# Fitting a nanobody to a Pseudomonas DNA methylase

The site on this Pseudomonas DNA methylase posed a mixed chemical problem. Aromatic and aliphatic side chains lay among carboxylates and arginines, so a binder had to cover nonpolar surface without stranding charges away from water or a partner.

Target sequence: MPPKHRPLPAWHKQRARELRTTATDAEVRLWYCLRSGRLGGLKFRRQHPLPPYILDFYCEAAKLAVELDGSQHGGEDDAARTLDLEREGIMVLRFWNDQALKETEAVLQEIYRVASERIALLTL

Starting nanobody (VHH): QVQLVESGGGLVQAGGSLRLSCAASGFTFRFHRMYWYRQAPGKEREWVAAISGGSGSTEYADSVKGRFTISRDNAKNTVYLQMNSLKPEDTAVYYCYVQYVISYWGQGTQVTVSA

The predicted pose of the binder on its target:
């Protein structure tokens, strides 16, 4: 007996593909802007390990993790993750993937402002 | 200066509904995840719900799933908590919260659910 095959509706398949593609594009776009100190000299690392987590982008000087939130599948653990990182003194700043793509400059300005304010606070 | 001002609390009978609001200012509201917490008498403050910036994902504590709905209106810099099917154990002071550089809390709004 052949295995039962019940494909997802075309709309669902297309939506899932769009979410994965948007996440990849947003990560590439944001990293291109953050790497090599391009955002005001701030030093970000990509895929920074902080067990049990891996942070999308991390600036040590600001103790700031910047994360891209692209799917409803990832959102249910965000509060617990944020609380754990806060205990380590790390702020998490999250953007929707679509914001990172459609409002890239505004997102970068917010990252810079938050990071700069945290650096000032942490060096006092 | 970041400010969070809650409103909409009150006294309601079990099974009833309330809608809380939190007016936010002093930061770029649409980019920041917003939270509701609550603190019942004699208990620690506990997380209730969260919503990502923009029209992003929502997240709920197990004790409120299916009964509470968090939402936001980025044009009004306001986050909401629609509370349905209220139970006496939902009695608490409800707080709006954001981590923007440091942690900021609203003053809280009392919700009292009578049996």
């Amino acid at each position: 007996m052949p295995p039962k095959h019940r494909p997802l509706p075309a709309w669902h398949k297309q939506r899932a593909r769009e979410l994965r593609t948007t996440a990849t594009d947003a990560e590439v776009r944001l990293w291109y802007c953050l790497r090599s100190g391009r955002l005001g000299g701030l030093k970000f690392r990509r895929q920074h390990p902080l067990p049990p987590y891996i942070l999308d982008f991390y600036c040590e000087a600001a103790k700031l993790a910047v994360e891209l939130d692209g799917s409803q599948h990832g959102g249910e653990d965000d509060a617990a993750r944020t609380l754990d990182l806060e205990r380590e003194g790390i702020m998490v700043l999250r953007f929707w993937n679509d914001q990172a793509l459609k409002e890239t400059e505004a997102v970068l300005q917010e990252i810079y402002r938050v990071a700069s304010e945290r650096i000032a606070l942490l060096t006092l | 200066q970041v400010q969070l001002v809650e409103s909409g609390g009150g006294l309601v009978q079990a099974g009833g509904s309330l809608r809380l609001s939190c007016a936010a200012s002093g930061f770029t509201f649409r980019f920041h995840r917003m939270y509701w917490y609550r603190q019942a008498p004699g208990k620690e403050r506990e997380w209730v719900a969260a919503i990502s910036g923009g029209s992003g994902s929502t997240e709920y504590a197990d004790s409120v799933k299916g009964r509470f709905t968090i939402s936001r209106d980025n044009a009004k810099n306001t986050v909401y908590l629609q509370m349905n099917s209220l139970k006496p154990e939902d009695t608490a002071v409800y707080y709006c919260y954001v981590q923007y550089v440091i942690s900021y809390w609203g003053q809280g709004t009392q919700v009292t659910v009578s049996a």

All structures and binding outcomes here were computed, and none was measured. Numbering runs sequentially along each chain, not by an antibody scheme.

Initially, the binder's CDR1 loop lay against target F95, A106 and E110, CDR2 approached target G75 and D78, and CDR3 reached target E86, M91 and the helix bearing V114. Each variant was made from the incumbent, the best design up to that point.

## F to Y at position 31

Binder F31, in CDR1, rested against target F95, A106 and E110. With tyrosine there, predicted affinity showed no real departure from the incumbent, and F31 stayed.

Y31 kept contact with target F95 and E110, traded A106 for Q99, and hydrogen-bonded to E103. The new bond may only have repaid the cost of taking a hydroxyl out of water.

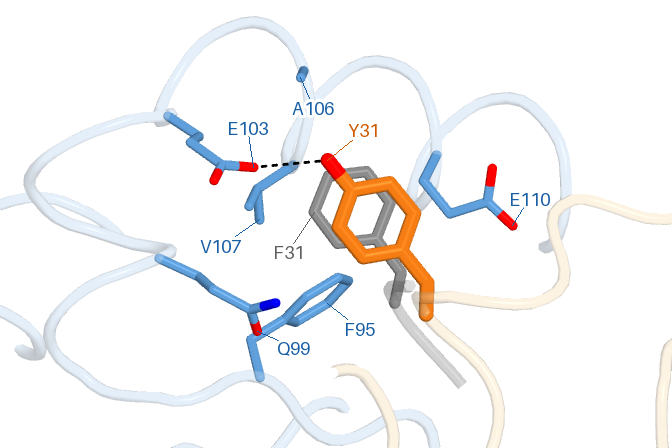
F to Y at position 31, with the old side chain gray, the new one orange, and target residues including F95, E103 and E110 blue. These views use one predicted model apiece and draw its polar contacts as dashes; the text goes by what most predictions agree on, which may be fewer bonds.

## Y to W at position 100

Binder Y100, in CDR3, leaned on target V114. The binder with tryptophan was expected to bind less avidly than the incumbent and was set aside.

The complex could not be modelled reliably, so no contacts explained the loss. The larger ring may have been difficult to fit beside the helix.

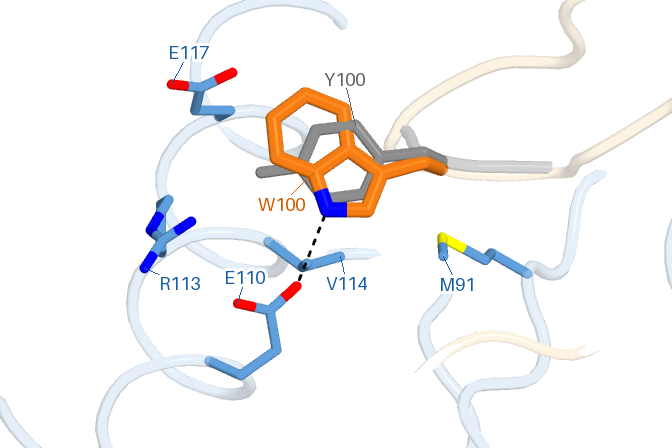
Y to W at position 100, with target E110, R113 and V114.

## F to I at position 31

Isoleucine replaced the binder ring that touched target F95, A106 and E110. If this mutation was introduced, binding was predicted to weaken sharply, so F31 remained.

No dependable binding geometry emerged. Isoleucine is hydrophobic but branches at its beta carbon, next to the backbone, which suggested that shape mattered here as well as greasiness.

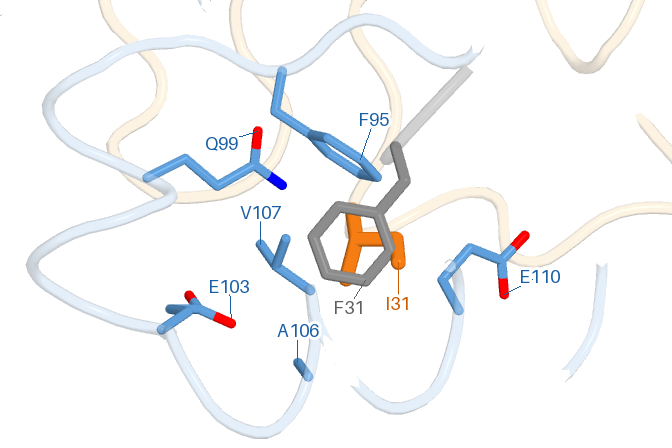
F to I at position 31, with target F95, A106 and E110.

## Y to D at position 100

Aspartate replaced the CDR3 tyrosine lying against target V114. This variant was predicted to bind more strongly and became the incumbent.

D100 formed a salt bridge with target R113, while binder V101 picked up the contact with V114. Gaining a charge pair while keeping the valine covered plausibly outweighed repulsion from nearby target E110.

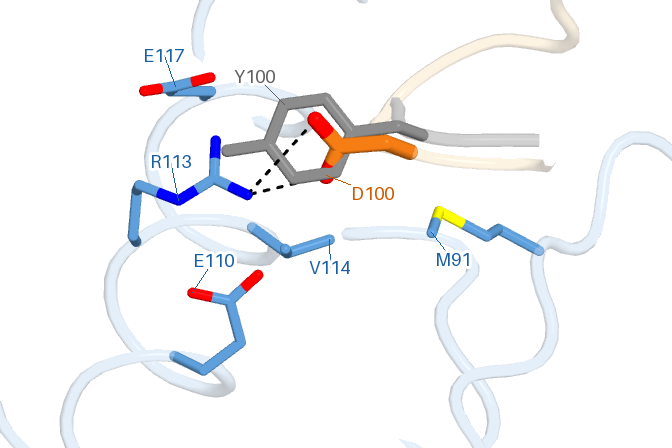
Y to D at position 100, with target E110, R113 and V114.

## F to T at position 31

Binder F31 now nestled among target F95, Q99, A106, V107 and E110. Once threonine was introduced, the modelled interaction weakened greatly, and the mutation was dropped.

The variant's placement was uncertain. Threonine shares isoleucine's beta branch and is smaller and more polar, so it probably filled this patch poorly.

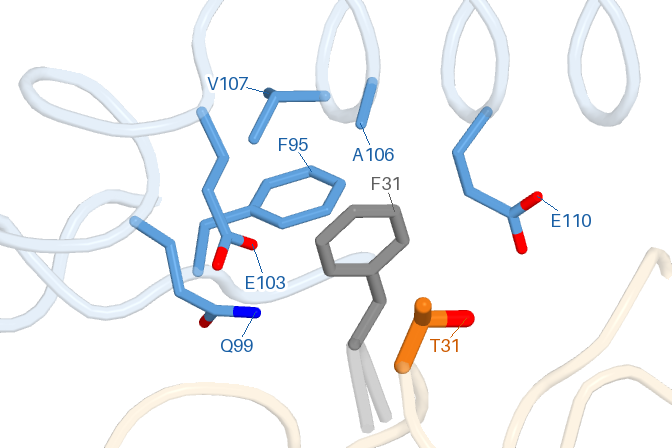
F to T at position 31, with target F95, A106 and V107.

## R to I at position 33

Binder R33, in CDR1, made a salt bridge with target D78 and touched the similarly charged R94. Against the target, isoleucine made for a worse predicted binder and was not kept.

I33 still touched R94, and binder E59 gained backbone hydrogen bonds to target D78 and A79. Those gains and the relief of repulsion apparently did not repay the lost salt bridge.

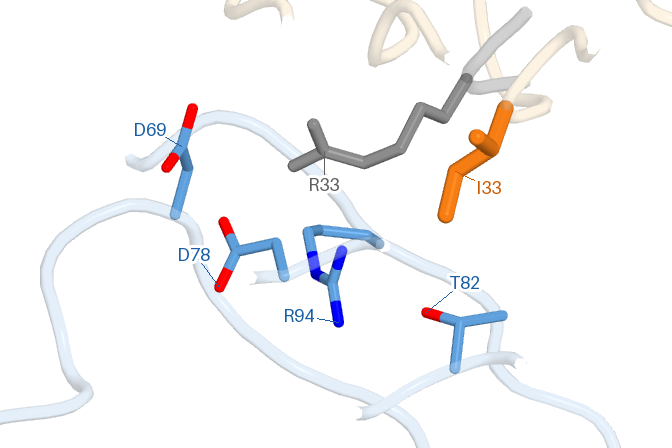
R to I at position 33, with target D69, D78 and R94.

## G to Q at position 53 and D to S at position 100

Binder G53, in CDR2, grazed target W96 and Q99, while binder D100 paired with target R113. With glutamine and serine in their places, predicted affinity declined steeply, and the incumbent stood.

No trustworthy structure was obtained. Losing the salt bridge or crowding CDR2 could each have hurt, but their effects could not be separated.

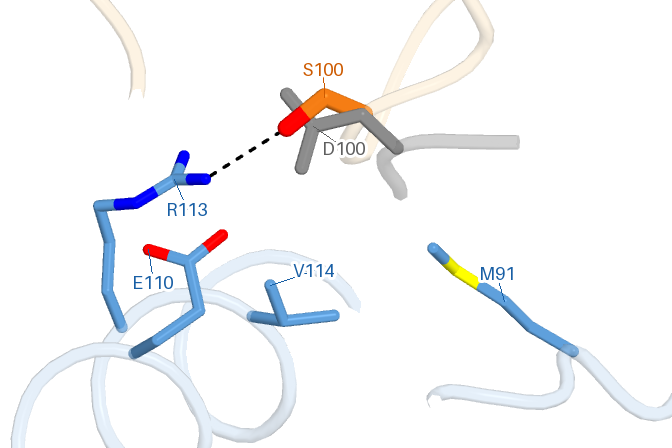
D to S at position 100, with target E110, R113 and V114.

## T to R at position 28

Binder T28, in CDR1, hydrogen-bonded to target E110. The arginine variant was expected to bind less avidly than the incumbent, so T28 stayed.

R28 lay against E110 without forming a hydrogen bond or salt bridge. A short, well-placed hydroxyl seemed more useful than an opposite charge on a long, flexible chain.

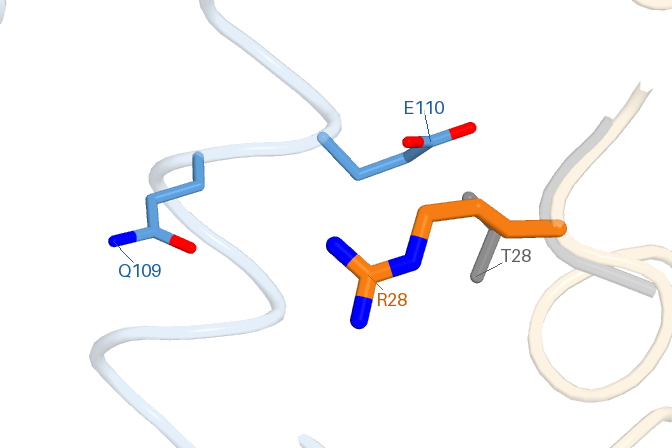
T to R at position 28, with target Q109 and E110.

## S to N at position 103

Binder S103, in CDR3, hydrogen-bonded to target E86. If asparagine took its place, binding was predicted to weaken, and serine was retained.

N103 found no lasting partner, perhaps because its longer side chain misplaced the donor. Elsewhere, binder E59 gained contact with target A79, but binder R33 lost its salt bridge to target D78.

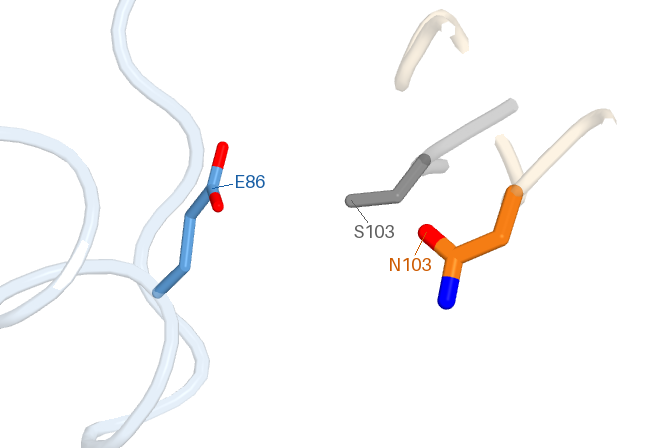
S to N at position 103, with target E86.

## F to R at position 31 and E to R at position 59

Binder F31 occupied the patch around target F95 and A106, while E59, in CDR2, touched target G75 near the acidic D78. The double arginine variant was predicted to bind far less strongly and was discarded.

Its contacts could not be assigned with confidence. Burying a charge at position 31 was a plausible penalty, although neither arginine was tested alone.

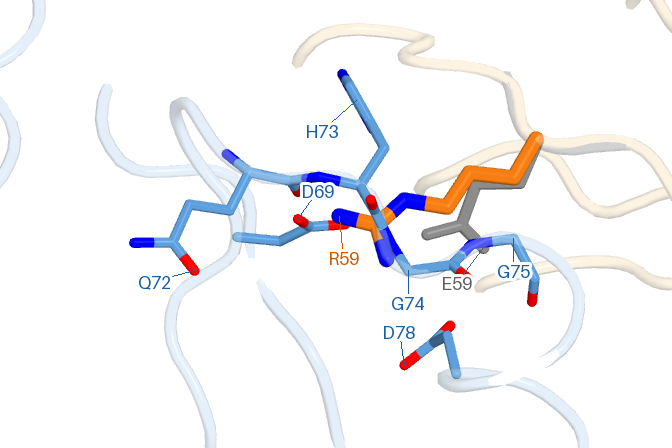
E to R at position 59, with the variant laid onto the earlier design's pose beside target H73, G75 and D78.

## T to P at position 58

Binder T58, in CDR2, had no persistent contact with the target. Once proline was introduced, the computed interaction remained about as strong, and the incumbent was kept.

P58 also stayed clear of the target, although binder E59 gained a hydrogen bond to the backbone of target A79. The loop apparently tolerated proline's rigidity here.

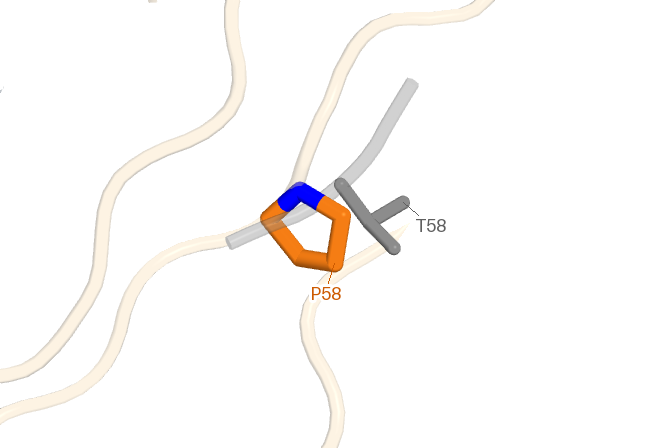
T to P at position 58, with no target residue near enough to be drawn.

## Y to F at position 35 and D to G at position 100

Binder Y35, in CDR1, brushed target T82, and binder D100 was paired with target R113. Phenylalanine and glycine together made for a much worse predicted binder, and neither was carried forward.

The complex had no reliable arrangement. Glycine removed the charge and may have loosened CDR3, but the missing tyrosine hydroxyl could also have contributed.

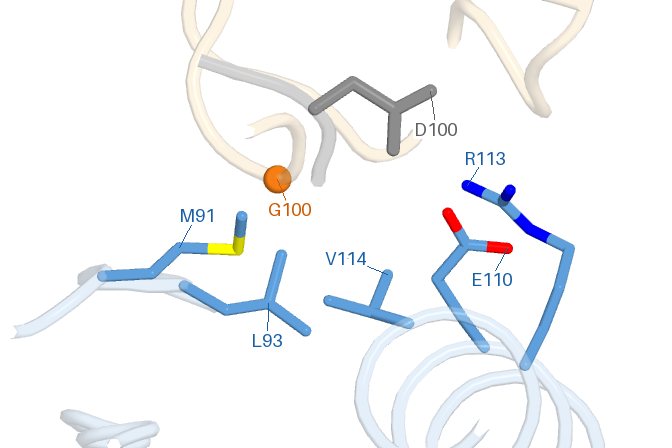
D to G at position 100, with target E110, R113 and V114.

## E to H at position 59

Binder E59 sat against target G75, its carboxylate near that of D78. With histidine, predicted affinity showed a large improvement, and this variant, still carrying D100, became the incumbent.

H59 lay along target H73, G74 and G75. Binder F31 also gained contact with target E103, and binder Q99 with target T82. Histidine likely helped by removing repulsion and laying a flat ring against a loop whose glycines left the backbone accessible.

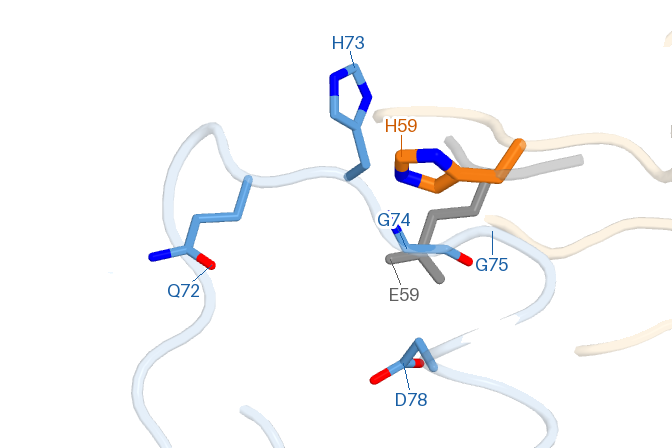
E to H at position 59, with target H73, G74, G75 and D78.

## A to I at position 50 and G to R at position 54

In CDR2, binder A50 only skimmed target G74, as binder G54 did target W96 and Q99. The binder with isoleucine and arginine was expected to bind far less avidly, so the incumbent held.

I50 lightly touched target D78, while R54 met target W96 and formed a salt bridge with D98. Meanwhile, binder R30 lost its backbone hydrogen bond to target Q99, F31 its contact with target E103, and R33 a salt bridge it had made with target D69. The added bulk may have displaced CDR1, though neither mutation could be singled out.

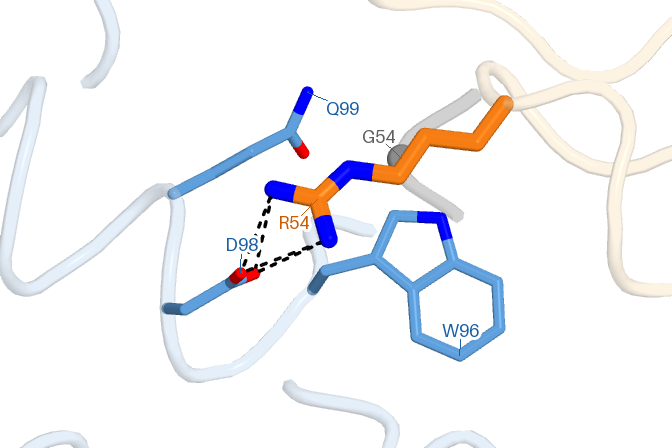
G to R at position 54, with target W96, D98 and Q99.

## F to L at position 31 and R to F at position 33

Binder F31 contacted target F95, Q99, E103, A106, V107 and E110, while binder R33 bridged to target D69 and D78 beside R94. If leucine and phenylalanine were introduced together, binding was predicted to improve, and both entered the incumbent.

L31 touched target Q99, A106 and E110, and F33 covered target D69, R94 and F95. Binder S57 and H59 gained hydrogen bonds to D69, and H59 reached target S71, although binder V101 lost target V114.

The ring may have relieved repulsion with R94 while covering more surface than isoleucine had, with D69 finding new partners. Leucine, lacking a beta branch, may have fitted position 31 where isoleucine and threonine had not. The credit belonged to the pair, since neither mutation was tried alone.

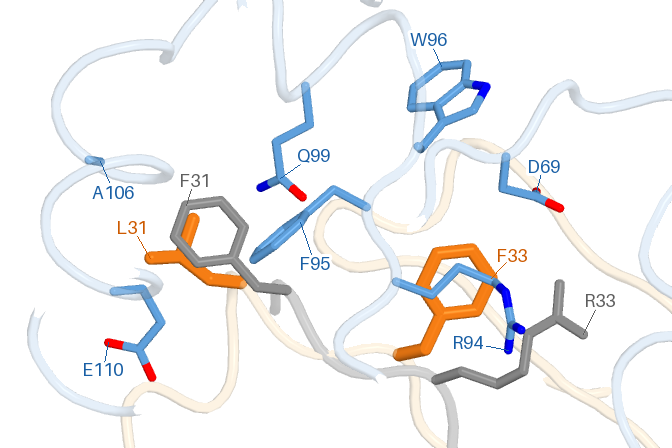
F to L at position 31 and R to F at position 33, with target D69, R94, F95, A106 and E110.

## G to D at position 56

Binder G56, in CDR2, made glancing contact with target W96. The aspartate variant was predicted to bind about as strongly, and glycine stayed.

D56 rested against W96 but brought its charge near target D98. The extra contact and the repulsion may have cancelled.

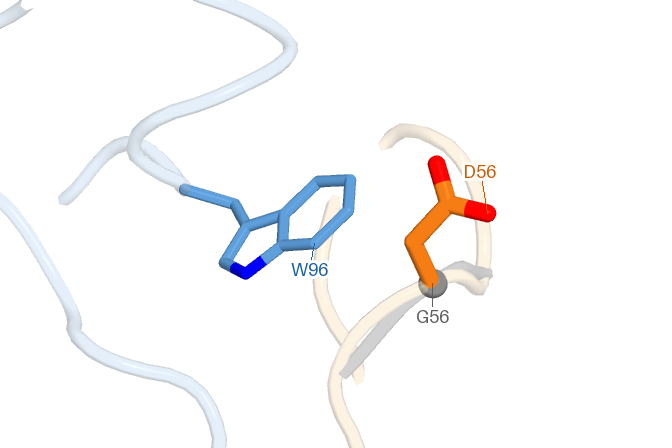
G to D at position 56, with target W96.

## F to W at position 33

Binder F33 lay against target D69, R94 and F95. Once tryptophan was introduced, the modelled interaction weakened, and F33 was retained.

W33 kept target D69 and R94 but exchanged F95 for W96. Hydrogen bonds disappeared between binder Y35 and target R94, and from binder S57 and H59 to target D69. The larger ring probably pushed these polar partners apart.

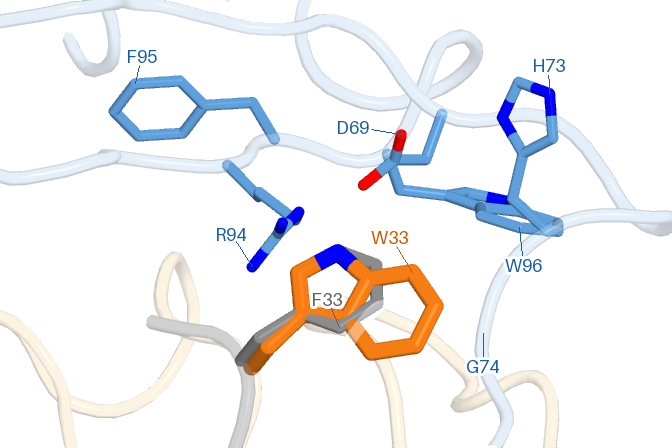
F to W at position 33, with target D69, R94, F95 and W96.

## The resulting design and what the target wanted

The best design combined F to L at position 31, R to F at position 33, E to H at position 59 and Y to D at position 100. It was predicted to bind far better than the starting nanobody, and its interface was modelled with confidence.

Final sequence: QVQLVESGGGLVQAGGSLRLSCAASGFTFRLHFMYWYRQAPGKEREWVAAISGGSGSTHYADSVKGRFTISRDNAKNTVYLQMNSLKPEDTAVYYCYVQDVISYWGQGTQVTVSA

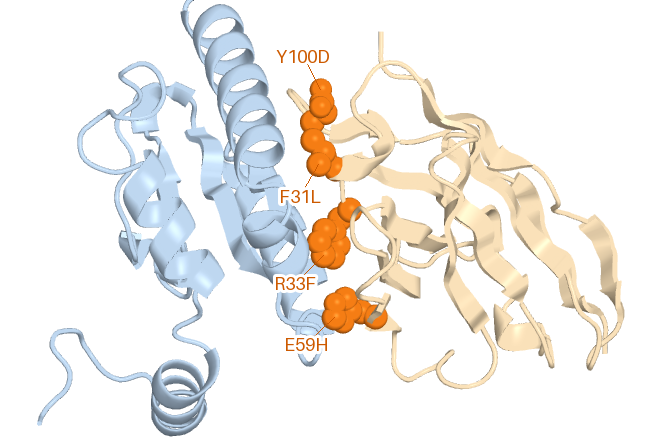
The whole final complex, with the target pale blue, the binder pale orange, and side chains that differ from the start as orange spheres.

The predictions favored a carefully sized hydrophobic center in CDR1. Binder position 31 accepted phenylalanine or tyrosine, and leucine served there alongside phenylalanine at position 33, against target R94 and F95.

Around that center, they favored precise polar partners: histidine at binder position 59, joining S57 at target D69, and aspartate at position 100, facing target R113. Short hydroxyl side chains suited binder positions 28 and 103, opposite target E110 and E86. Binder R30, H32, Y97 and V101 also carried contacts, but were never varied.

The predictions argued against beta branching at binder position 31, isoleucine at 33, tryptophan at 33 or 100, and an acid at 59. Paired mutations that enlarged the small CDR2 residues, removed D100, or put arginines at 31 and 59 also fared badly, though their individual costs remained unknown. New contacts tended to be worth little when they came at the expense of established hydrogen bonds.